A phenylalanine on one strand of the target, with the valines of a helix close by, gives this site its nonpolar character. The target is the preprotein translocase subunit SecB from Erwiniaceae, and the binder is an 86-residue minibinder. All structures and binding outcomes here come from computation, not from measurement.

Target sequence: MPFEVIKFLVIDFSLSPTKDTTKSGKDFDMDVSSSMDFNADNGTDFRIKMTLKLHKGGEFLFKATQMAIVRGDKVSVEDVDAAAKDIPVRSILYPYLRAFTLSTLKTAGYNDVIVPVALLDAAK

Starting binder: PSEKIIKEVRKLLKEAKKENPKKFKKLKKIVKEQLKEFKEDKNPWAKLTDVSDLPGYRKIYIYLMRLVGEGKLSIEELEKILKEFD

Backbone model:
């Protein structure tokens, strides 16, 4: 399905120090989730979001949400669900969200963080 | 709004309630919550993720949200119809 990204930004993020080590027996825990909304008015636009949460026990808790608005041809009610499933949310959002995460953590003084290049088993 | 649209919405909701009352109750709750968001924020964005686990009912949700978003059915009219199924 042909589409164009017409808006693209990080809409929210936070970084907090933490002394909580109970969340992980590893260097870090990462959770990635995504969501999708459709524009009920115009029939051409979808809003996609991806939230990355990263907890490094004893050091920090990081959260960020990347958003994009995607515009294509107007879709009928019957086709909205199929059109939504064709949008490659992970490919559009994750590389930029990963880059934002790494850059923000490095600037804040956390230089040893590894964020995977690809999502192998994360939500779409 | 046309009486044809209101009649079609009533028929669709009656059939949905009869087919699966438990899924219909969830659909009704999700629609009511989305209508509150439309009122409060004047936001045209309808959440697809919230209905991902209601197979067969996603099309009903999409249809209702599109009717409201395009102005073919007002929020108040849809709320009134939903109350008929309380």
């Amino acid at each position: 399905m042909p589409f164009e990204v017409i808006k693209f930004l990080v809409i929210d993020f936070s970084l907090s120090p933490t002394k909580d080590t109970t969340k992980s027996g590893k260097d870090f825990d990462m959770d990635v989730s995504s969501s999708m909304d459709f524009n009920a008015d115009n029939g051409t636009d979808f809003r996609i979001k991806m939230t990355l949460k990263l907890h490094k026990g004893g050091e920090f808790l990081f959260k960020a949400t990347q958003m994009a608005i995607v515009r294509g041809d107007k879709v009928s009610v019957e086709d909205v669900d199929a059109a939504a499933k064709d949008i490659p949310v992970r490919s559009i959002l994750y590389p930029y969200l990963r880059a934002f995460t790494l850059s923000t953590l490095k600037t804040a003084g956390y230089n040893d963080v590894i964020v995977p290049v690809a999502l192998l088993d994360a939500a779409k | 709004p046309s009486e044809k649209i209101i009649k079609e919405v009533r028929k669709l909701l009656k059939e949905a309630k009869k087919e699966n009352p438990k899924k219909f109750k969830k659909l009704k709750k999700i629609v009511k919550e989305q209508l509150k968001e439309f009122k409060e924020d004047k936001n045209p964005w309808a959440k697809l993720t919230d209905v991902s686990d209601l197979p067969g009912y996603r099309k009903i949700y999409i249809y209702l949200m599109r009717l409201v978003g395009e102005g073919k059915l007002s929020i108040e009219e849809l709320e009134k119809i939903l109350k008929e199924f309380d």

In the starting complex, binder residues Pro44 to Thr49 run alongside the target strand that carries Phe38, making backbone hydrogen bonds to target Met36, Phe38 and Ala40. The binder's third helix lies against target Phe38, Val77 and Val80. Each candidate carries swaps in the binder and is compared with the reference, the best design so far.

## Candidate 1

A46K/E70Q makes the binder far less likely to bind, by the model. In the reference, binder Ala46 sits in the strand, hydrogen-bonding to the backbone of target Phe38 and packing against that residue, while binder Glu70 only grazes the target. The candidate has no reliable placement, so its contacts cannot be read, and neither swap can be singled out.

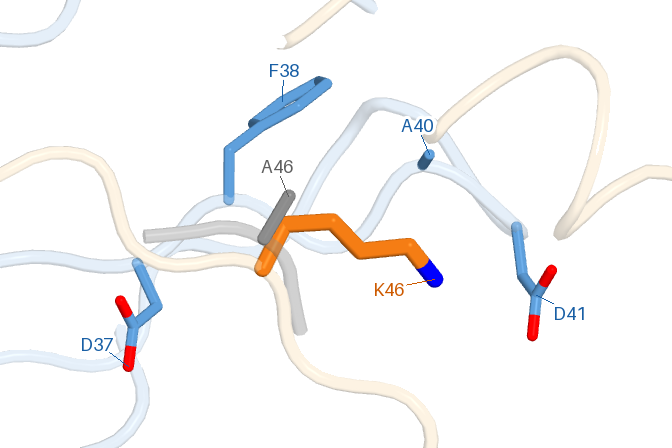
A46K near target Asp37, Phe38, Ala40 and Asp41, with the old side chain gray, the new one orange and target residues blue. Here and below, any dashes link polar atoms that lie close in one sampled model; the discussion ignores those that don't recur across predictions.

## Candidate 2

With E70D, the model rates binding as much less likely. The swap shortens an acidic side chain in the binder's third helix, and both versions only brush target Ala40, Asp41 and Lys74. The contacts do not explain so large a drop.

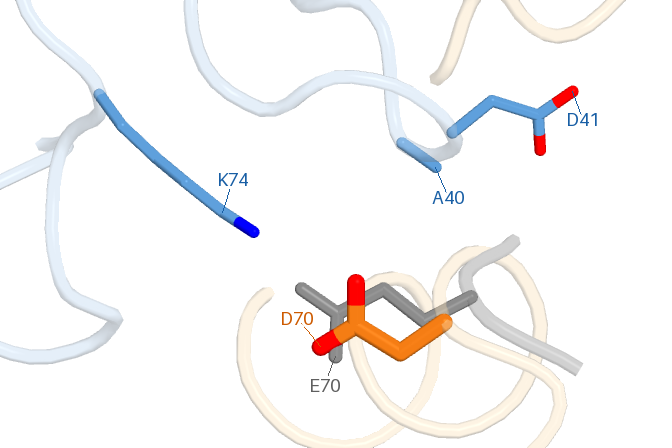
E70D beside target Ala40, Asp41 and Lys74.

## Candidate 3

A46F is also far less likely to bind, by the model. Binder Phe46 keeps the backbone bond and packing with target Phe38 and reaches Ala40. However, binder Thr49 loses its hydrogen bonds to target Met36, and binder Ile62 loses contact with target Phe38. In this background, the larger ring may loosen the far end of the strand pairing.

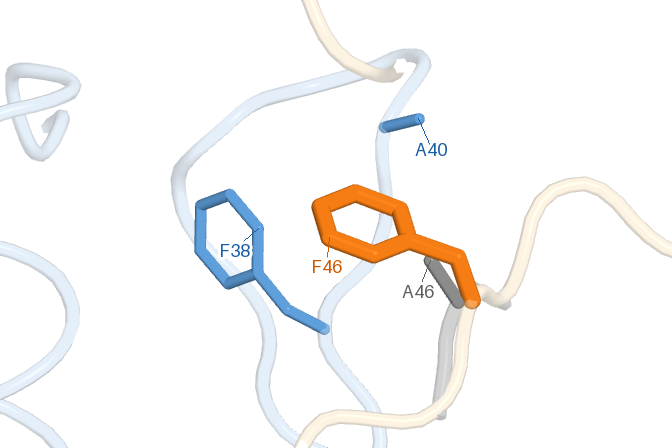
A46F with target Phe38 and Ala40.

## Candidate 4

T49A/G69A sharply lowers the modelled likelihood of binding. Binder Thr49, in the loop after the strand, rests on target Ser35 and hydrogen-bonds to the Met36 backbone; binder Gly69 scarcely meets the target. No dependable complex emerges. Losing the threonine hydroxyl is a plausible cause, but the added methyl at position 69 could also matter.

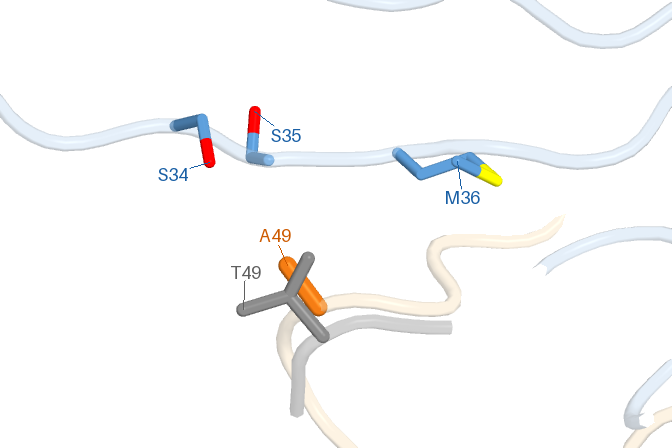
T49A next to target Ser34, Ser35 and Met36.

## Candidate 5

The F38Y/L48Q candidate is much less likely to bind in the model. The binder's own Phe38, in its second helix, only skims target Ala40. Binder Leu48, by contrast, nestles among target Met36, Phe38, Phe46 and Val80, where a polar amide would probably be poorly accommodated. That remains an inference, since two residues change and the candidate's position on the target is uncertain.

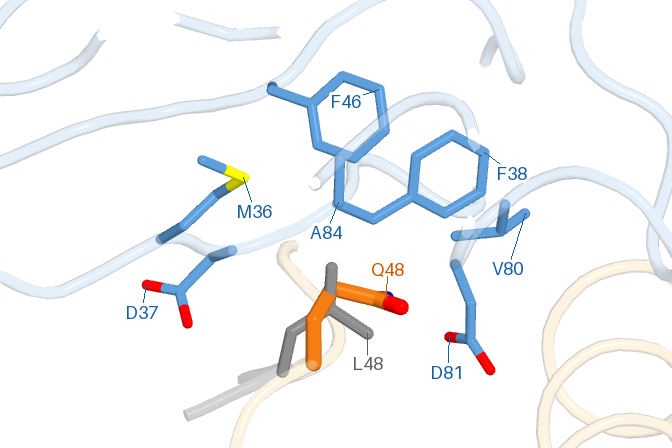
L48Q among target Met36, Phe38, Phe46 and Val80.

## Candidate 6

R66M/E70Q is more likely to bind, by the model, and becomes the reference. Binder Arg66, in the third helix, lies on target Ala40 and Val77 and hydrogen-bonds to the Val75 backbone. Met66 gives up that bond and packs against target Phe38 and Val77, a surface that should suit its nonpolar side chain.

Binder Gln70 remains peripheral, though it removes a negative charge near target Asp41. Binder Lys59 and Ile62 also gain contacts with the target helix. The credit belongs to the pair of swaps.

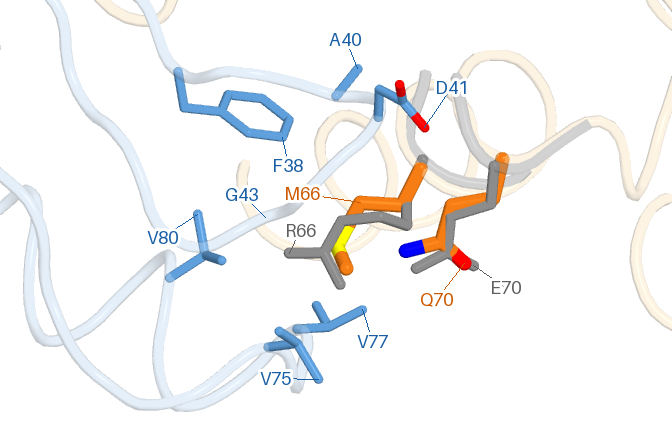
R66M/E70Q with target Phe38, Ala40, Asp41, Val75 and Val77.

## Candidate 7

A46K, now on its own, leaves the binder far less likely to bind by the model's estimate. The prediction no longer settles on a placement. This isolates one swap from candidate 1 and suggests that a long, charged side chain fits badly where binder Ala46 meets target Phe38.

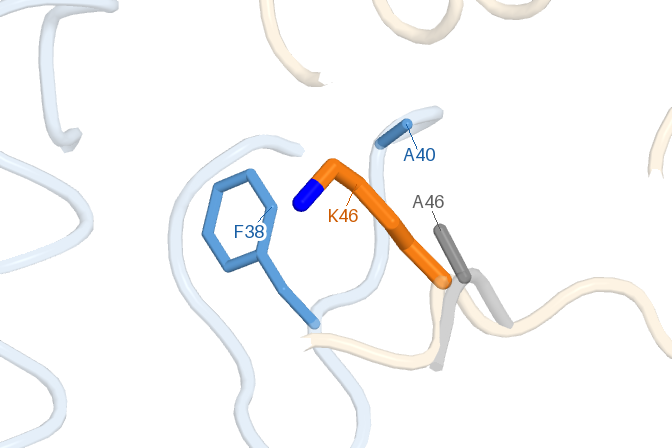
A46K beside target Phe38 and Ala40.

## Candidate 8

For W45V/A46Y, predicted binding becomes much less likely. Binder Trp45 spreads across target Asp37, Phe38, Asn39, Asp45, Phe46, Arg47 and Ile69, a surface that valine is too small to cover. Tyrosine simultaneously adds bulk at binder position 46. With no trustworthy complex to inspect, the two effects cannot be separated.

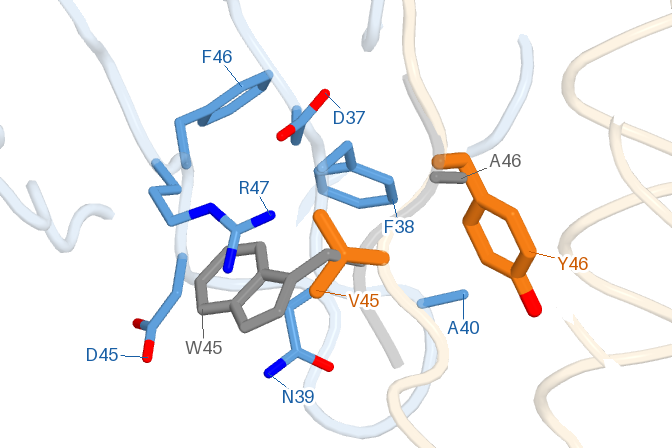
W45V/A46Y near target Asp37, Phe38, Asn39, Ala40, Phe46 and Arg47.

## Candidate 9

P44Y raises the modelled likelihood of binding and is carried into the reference. This binder residue sits in the loop just before the strand. Both versions make a backbone hydrogen bond to target Ala40, but proline packs on target Asn39, whereas tyrosine lies against Ala40 and Asp41. The broad ring probably covers this target loop better. The gain comes even though the helix contacts added in candidate 6 disappear.

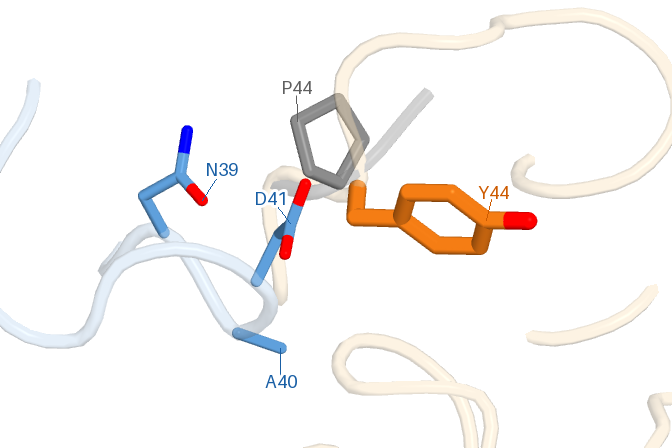
P44Y with target Asn39, Ala40 and Asp41.

## Candidate 10

The model finds D41N/K59V more likely to bind, so both swaps join the reference. Binder position 41, in the second helix, makes no lasting target contact as either aspartate or asparagine. Binder Lys59 forms a salt bridge with target Glu78, while its replacement, Val59, only grazes target Val77. The contacts offer no explanation for the gain, but they suggest that this salt bridge is dispensable.

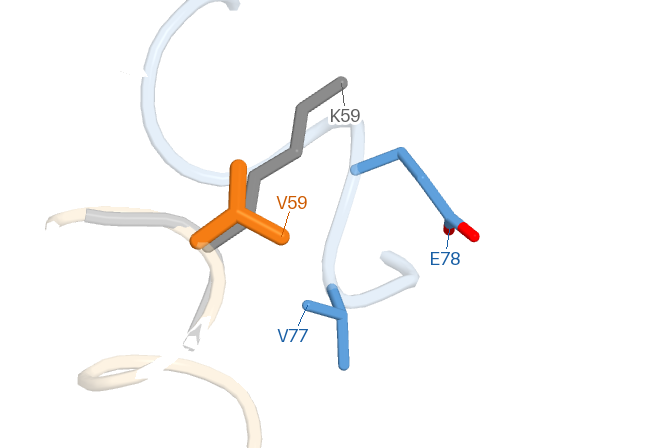
K59V near target Val77 and Glu78.

## Candidate 11

W45D/I62K is far less likely to bind, by the model. Binder Asp45 forms a salt bridge with target Arg47 and a hydrogen bond to Asn39, but gives up most of the tryptophan's footprint. Binder Lys62 pairs with target Asp81 and hydrogen-bonds to the Val77 backbone, but lacks the isoleucine's contact with target Phe38. The new polar bonds apparently fail to repay the lost packing, although each swap's share is unknown.

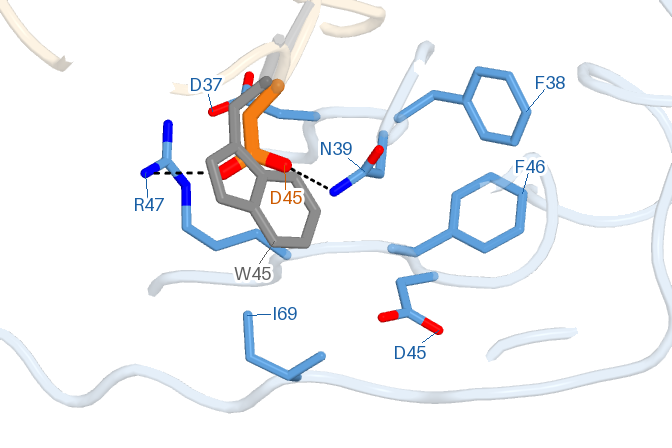
W45D against target Asp37, Phe38, Asn39, Asp45, Phe46, Arg47 and Ile69.

## Candidate 12

A46F/K47R is about as likely to bind as the reference, by the model, and is not retained. Binder Phe46 again adds contact with target Ala40, while binder Ile62 again loses target Phe38. Binder Arg47, like the lysine it replaces, hardly touches target Met36 and Asp37.

Unlike in candidate 3, binder Thr49 keeps its hydrogen bonds. A ring at position 46 can therefore be tolerated, perhaps because of the arginine or the swaps accepted since then.

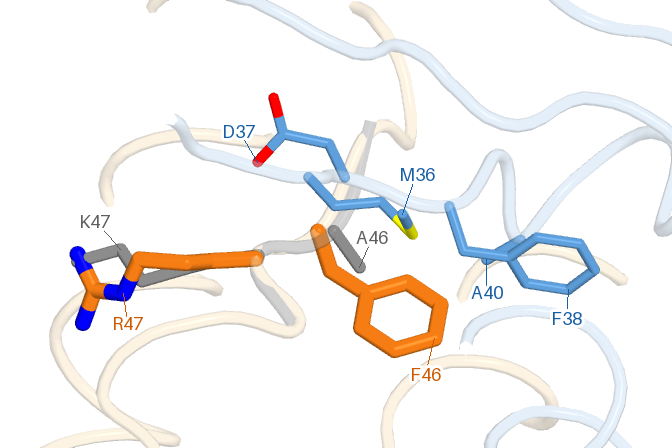
A46F/K47R alongside target Met36, Asp37, Phe38 and Ala40.

## Candidate 13

With A46S/L48Y, the binder is less likely to bind in the model. Binder Ser46 preserves the alanine's contacts. Binder Tyr48 reaches target Asp37, Asp81 and Ala84 and hydrogen-bonds to Asp81, but loses the leucine's contact with target Phe46. Binder Met66 also leaves target Ala40. Tyrosine may fit the nonpolar patch less snugly, though the serine could contribute to the decline.

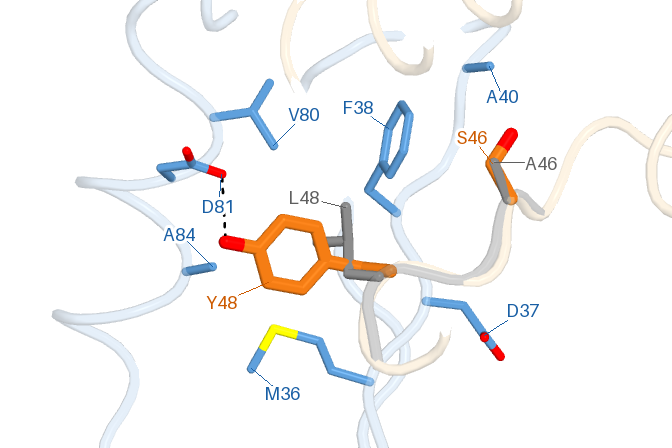
A46S/L48Y with target Met36, Asp37, Phe38, Val80, Asp81 and Ala84.

## Candidate 14

A46G makes binding less likely, by the model. Binder Gly46 retains the backbone hydrogen bond to target Phe38 but no longer packs against it. The alanine methyl thus appears useful, and glycine's flexibility may also weaken the binder strand.

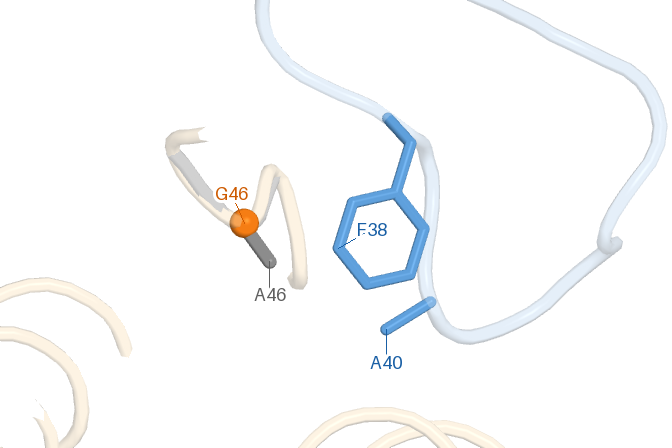
A46G next to target Phe38 and Ala40.

## Candidate 15

The T49S/G69E candidate is much less likely to bind, according to the model, and its placement is unresolved. Serine keeps a hydroxyl at binder position 49 but lacks the threonine methyl, which may help packing on target Ser35. Glutamate at binder position 69 adds bulk and negative charge near target Asp41. As in candidate 4, both positions change together, so either could be responsible.

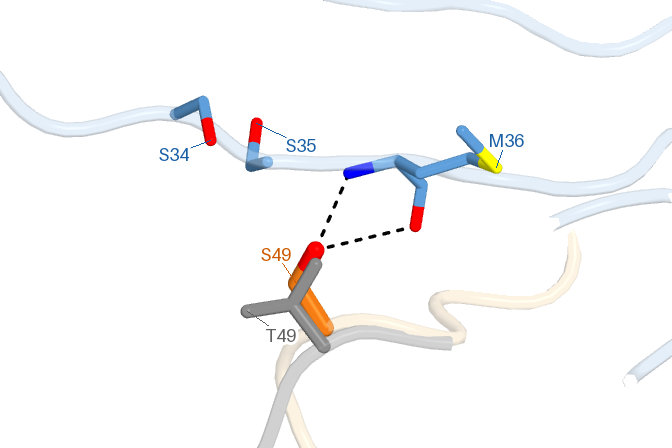
T49S beside target Ser34, Ser35 and Met36.

## Candidate 16

Y44Q lowers the predicted likelihood of binding. Binder Gln44 keeps the backbone bond to target Ala40 and the contact with Asp41, but does not pack on Ala40. Binder Leu48 loses target Val80, binder Met66 loses target Ala40, and binder Arg58 comes close to the like-charged target Lys85. New contacts from binder Val59 evidently do not compensate. Together with candidate 9, this supports a role for the tyrosine ring.

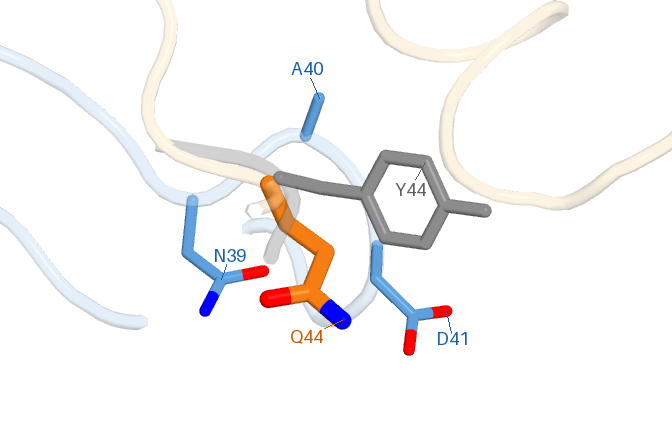
Y44Q near target Asn39, Ala40 and Asp41.

## Candidate 17

By the model, Y44K/T49P is far less likely to bind, and no credible complex results. Lysine removes the binder ring that covers target Ala40 and Asp41. Proline at binder position 49 has neither a backbone NH nor a hydroxyl to offer target Met36. Both ends of the paired segment are altered, and either change could disrupt it.

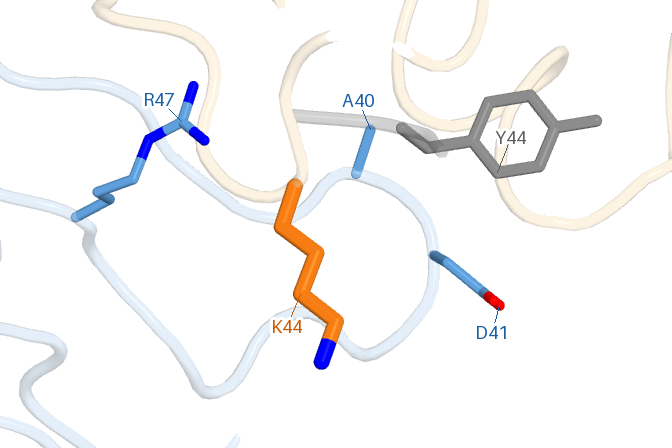
Y44K, laid onto the earlier design's pose, with target Ala40, Asp41 and Arg47.

## The final design

The best design is candidate 10, which carries D41N/P44Y/K59V/R66M/E70Q. By the model, it is far more likely to bind than the starting binder, and its interface is predicted with confidence.

Final binder: PSEKIIKEVRKLLKEAKKENPKKFKKLKKIVKEQLKEFKENKNYWAKLTDVSDLPGYRVIYIYLMMLVGQGKLSIEELEKILKEFD

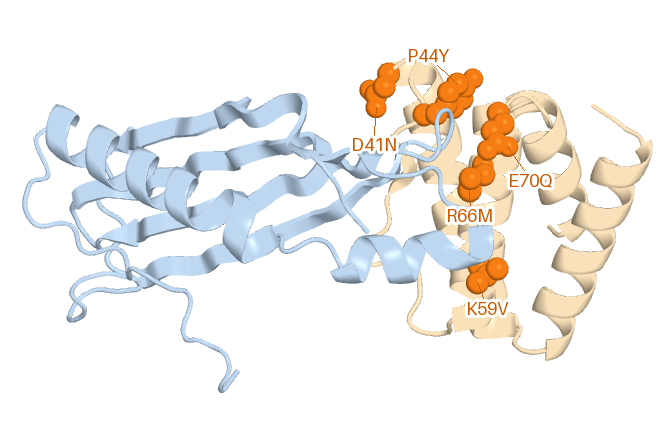
The whole final complex, with the target pale blue, the binder pale orange and side chains that differ from the start as orange spheres.

## What the target favors

The predictions favor a binder that pairs its backbone with target Met36, Phe38 and Ala40 and surrounds target Phe38 with nonpolar side chains. Along the binder's paired segment, they favor tyrosine at 44 to cover the target loop, a broad tryptophan at 45, alanine at 46, leucine at 48 for the nonpolar patch, and threonine at 49 to hydrogen-bond to target Met36. Support is most direct at positions 44 and 46, since the others change only in combination.

In the binder's third helix, the favored arrangement has Ile62, Tyr63 and Met66 against target Val77, with Ile62 and Met66 also reaching target Phe38. Binder Arg58 adds a salt bridge to target Asp81.

The predictions argue against lysine or glycine at binder position 46, glutamine at 44 and aspartate at 70, and phenylalanine at 46 is neutral at best. They also disfavor giving up packing at the center of the site in exchange for extra salt bridges or hydrogen bonds.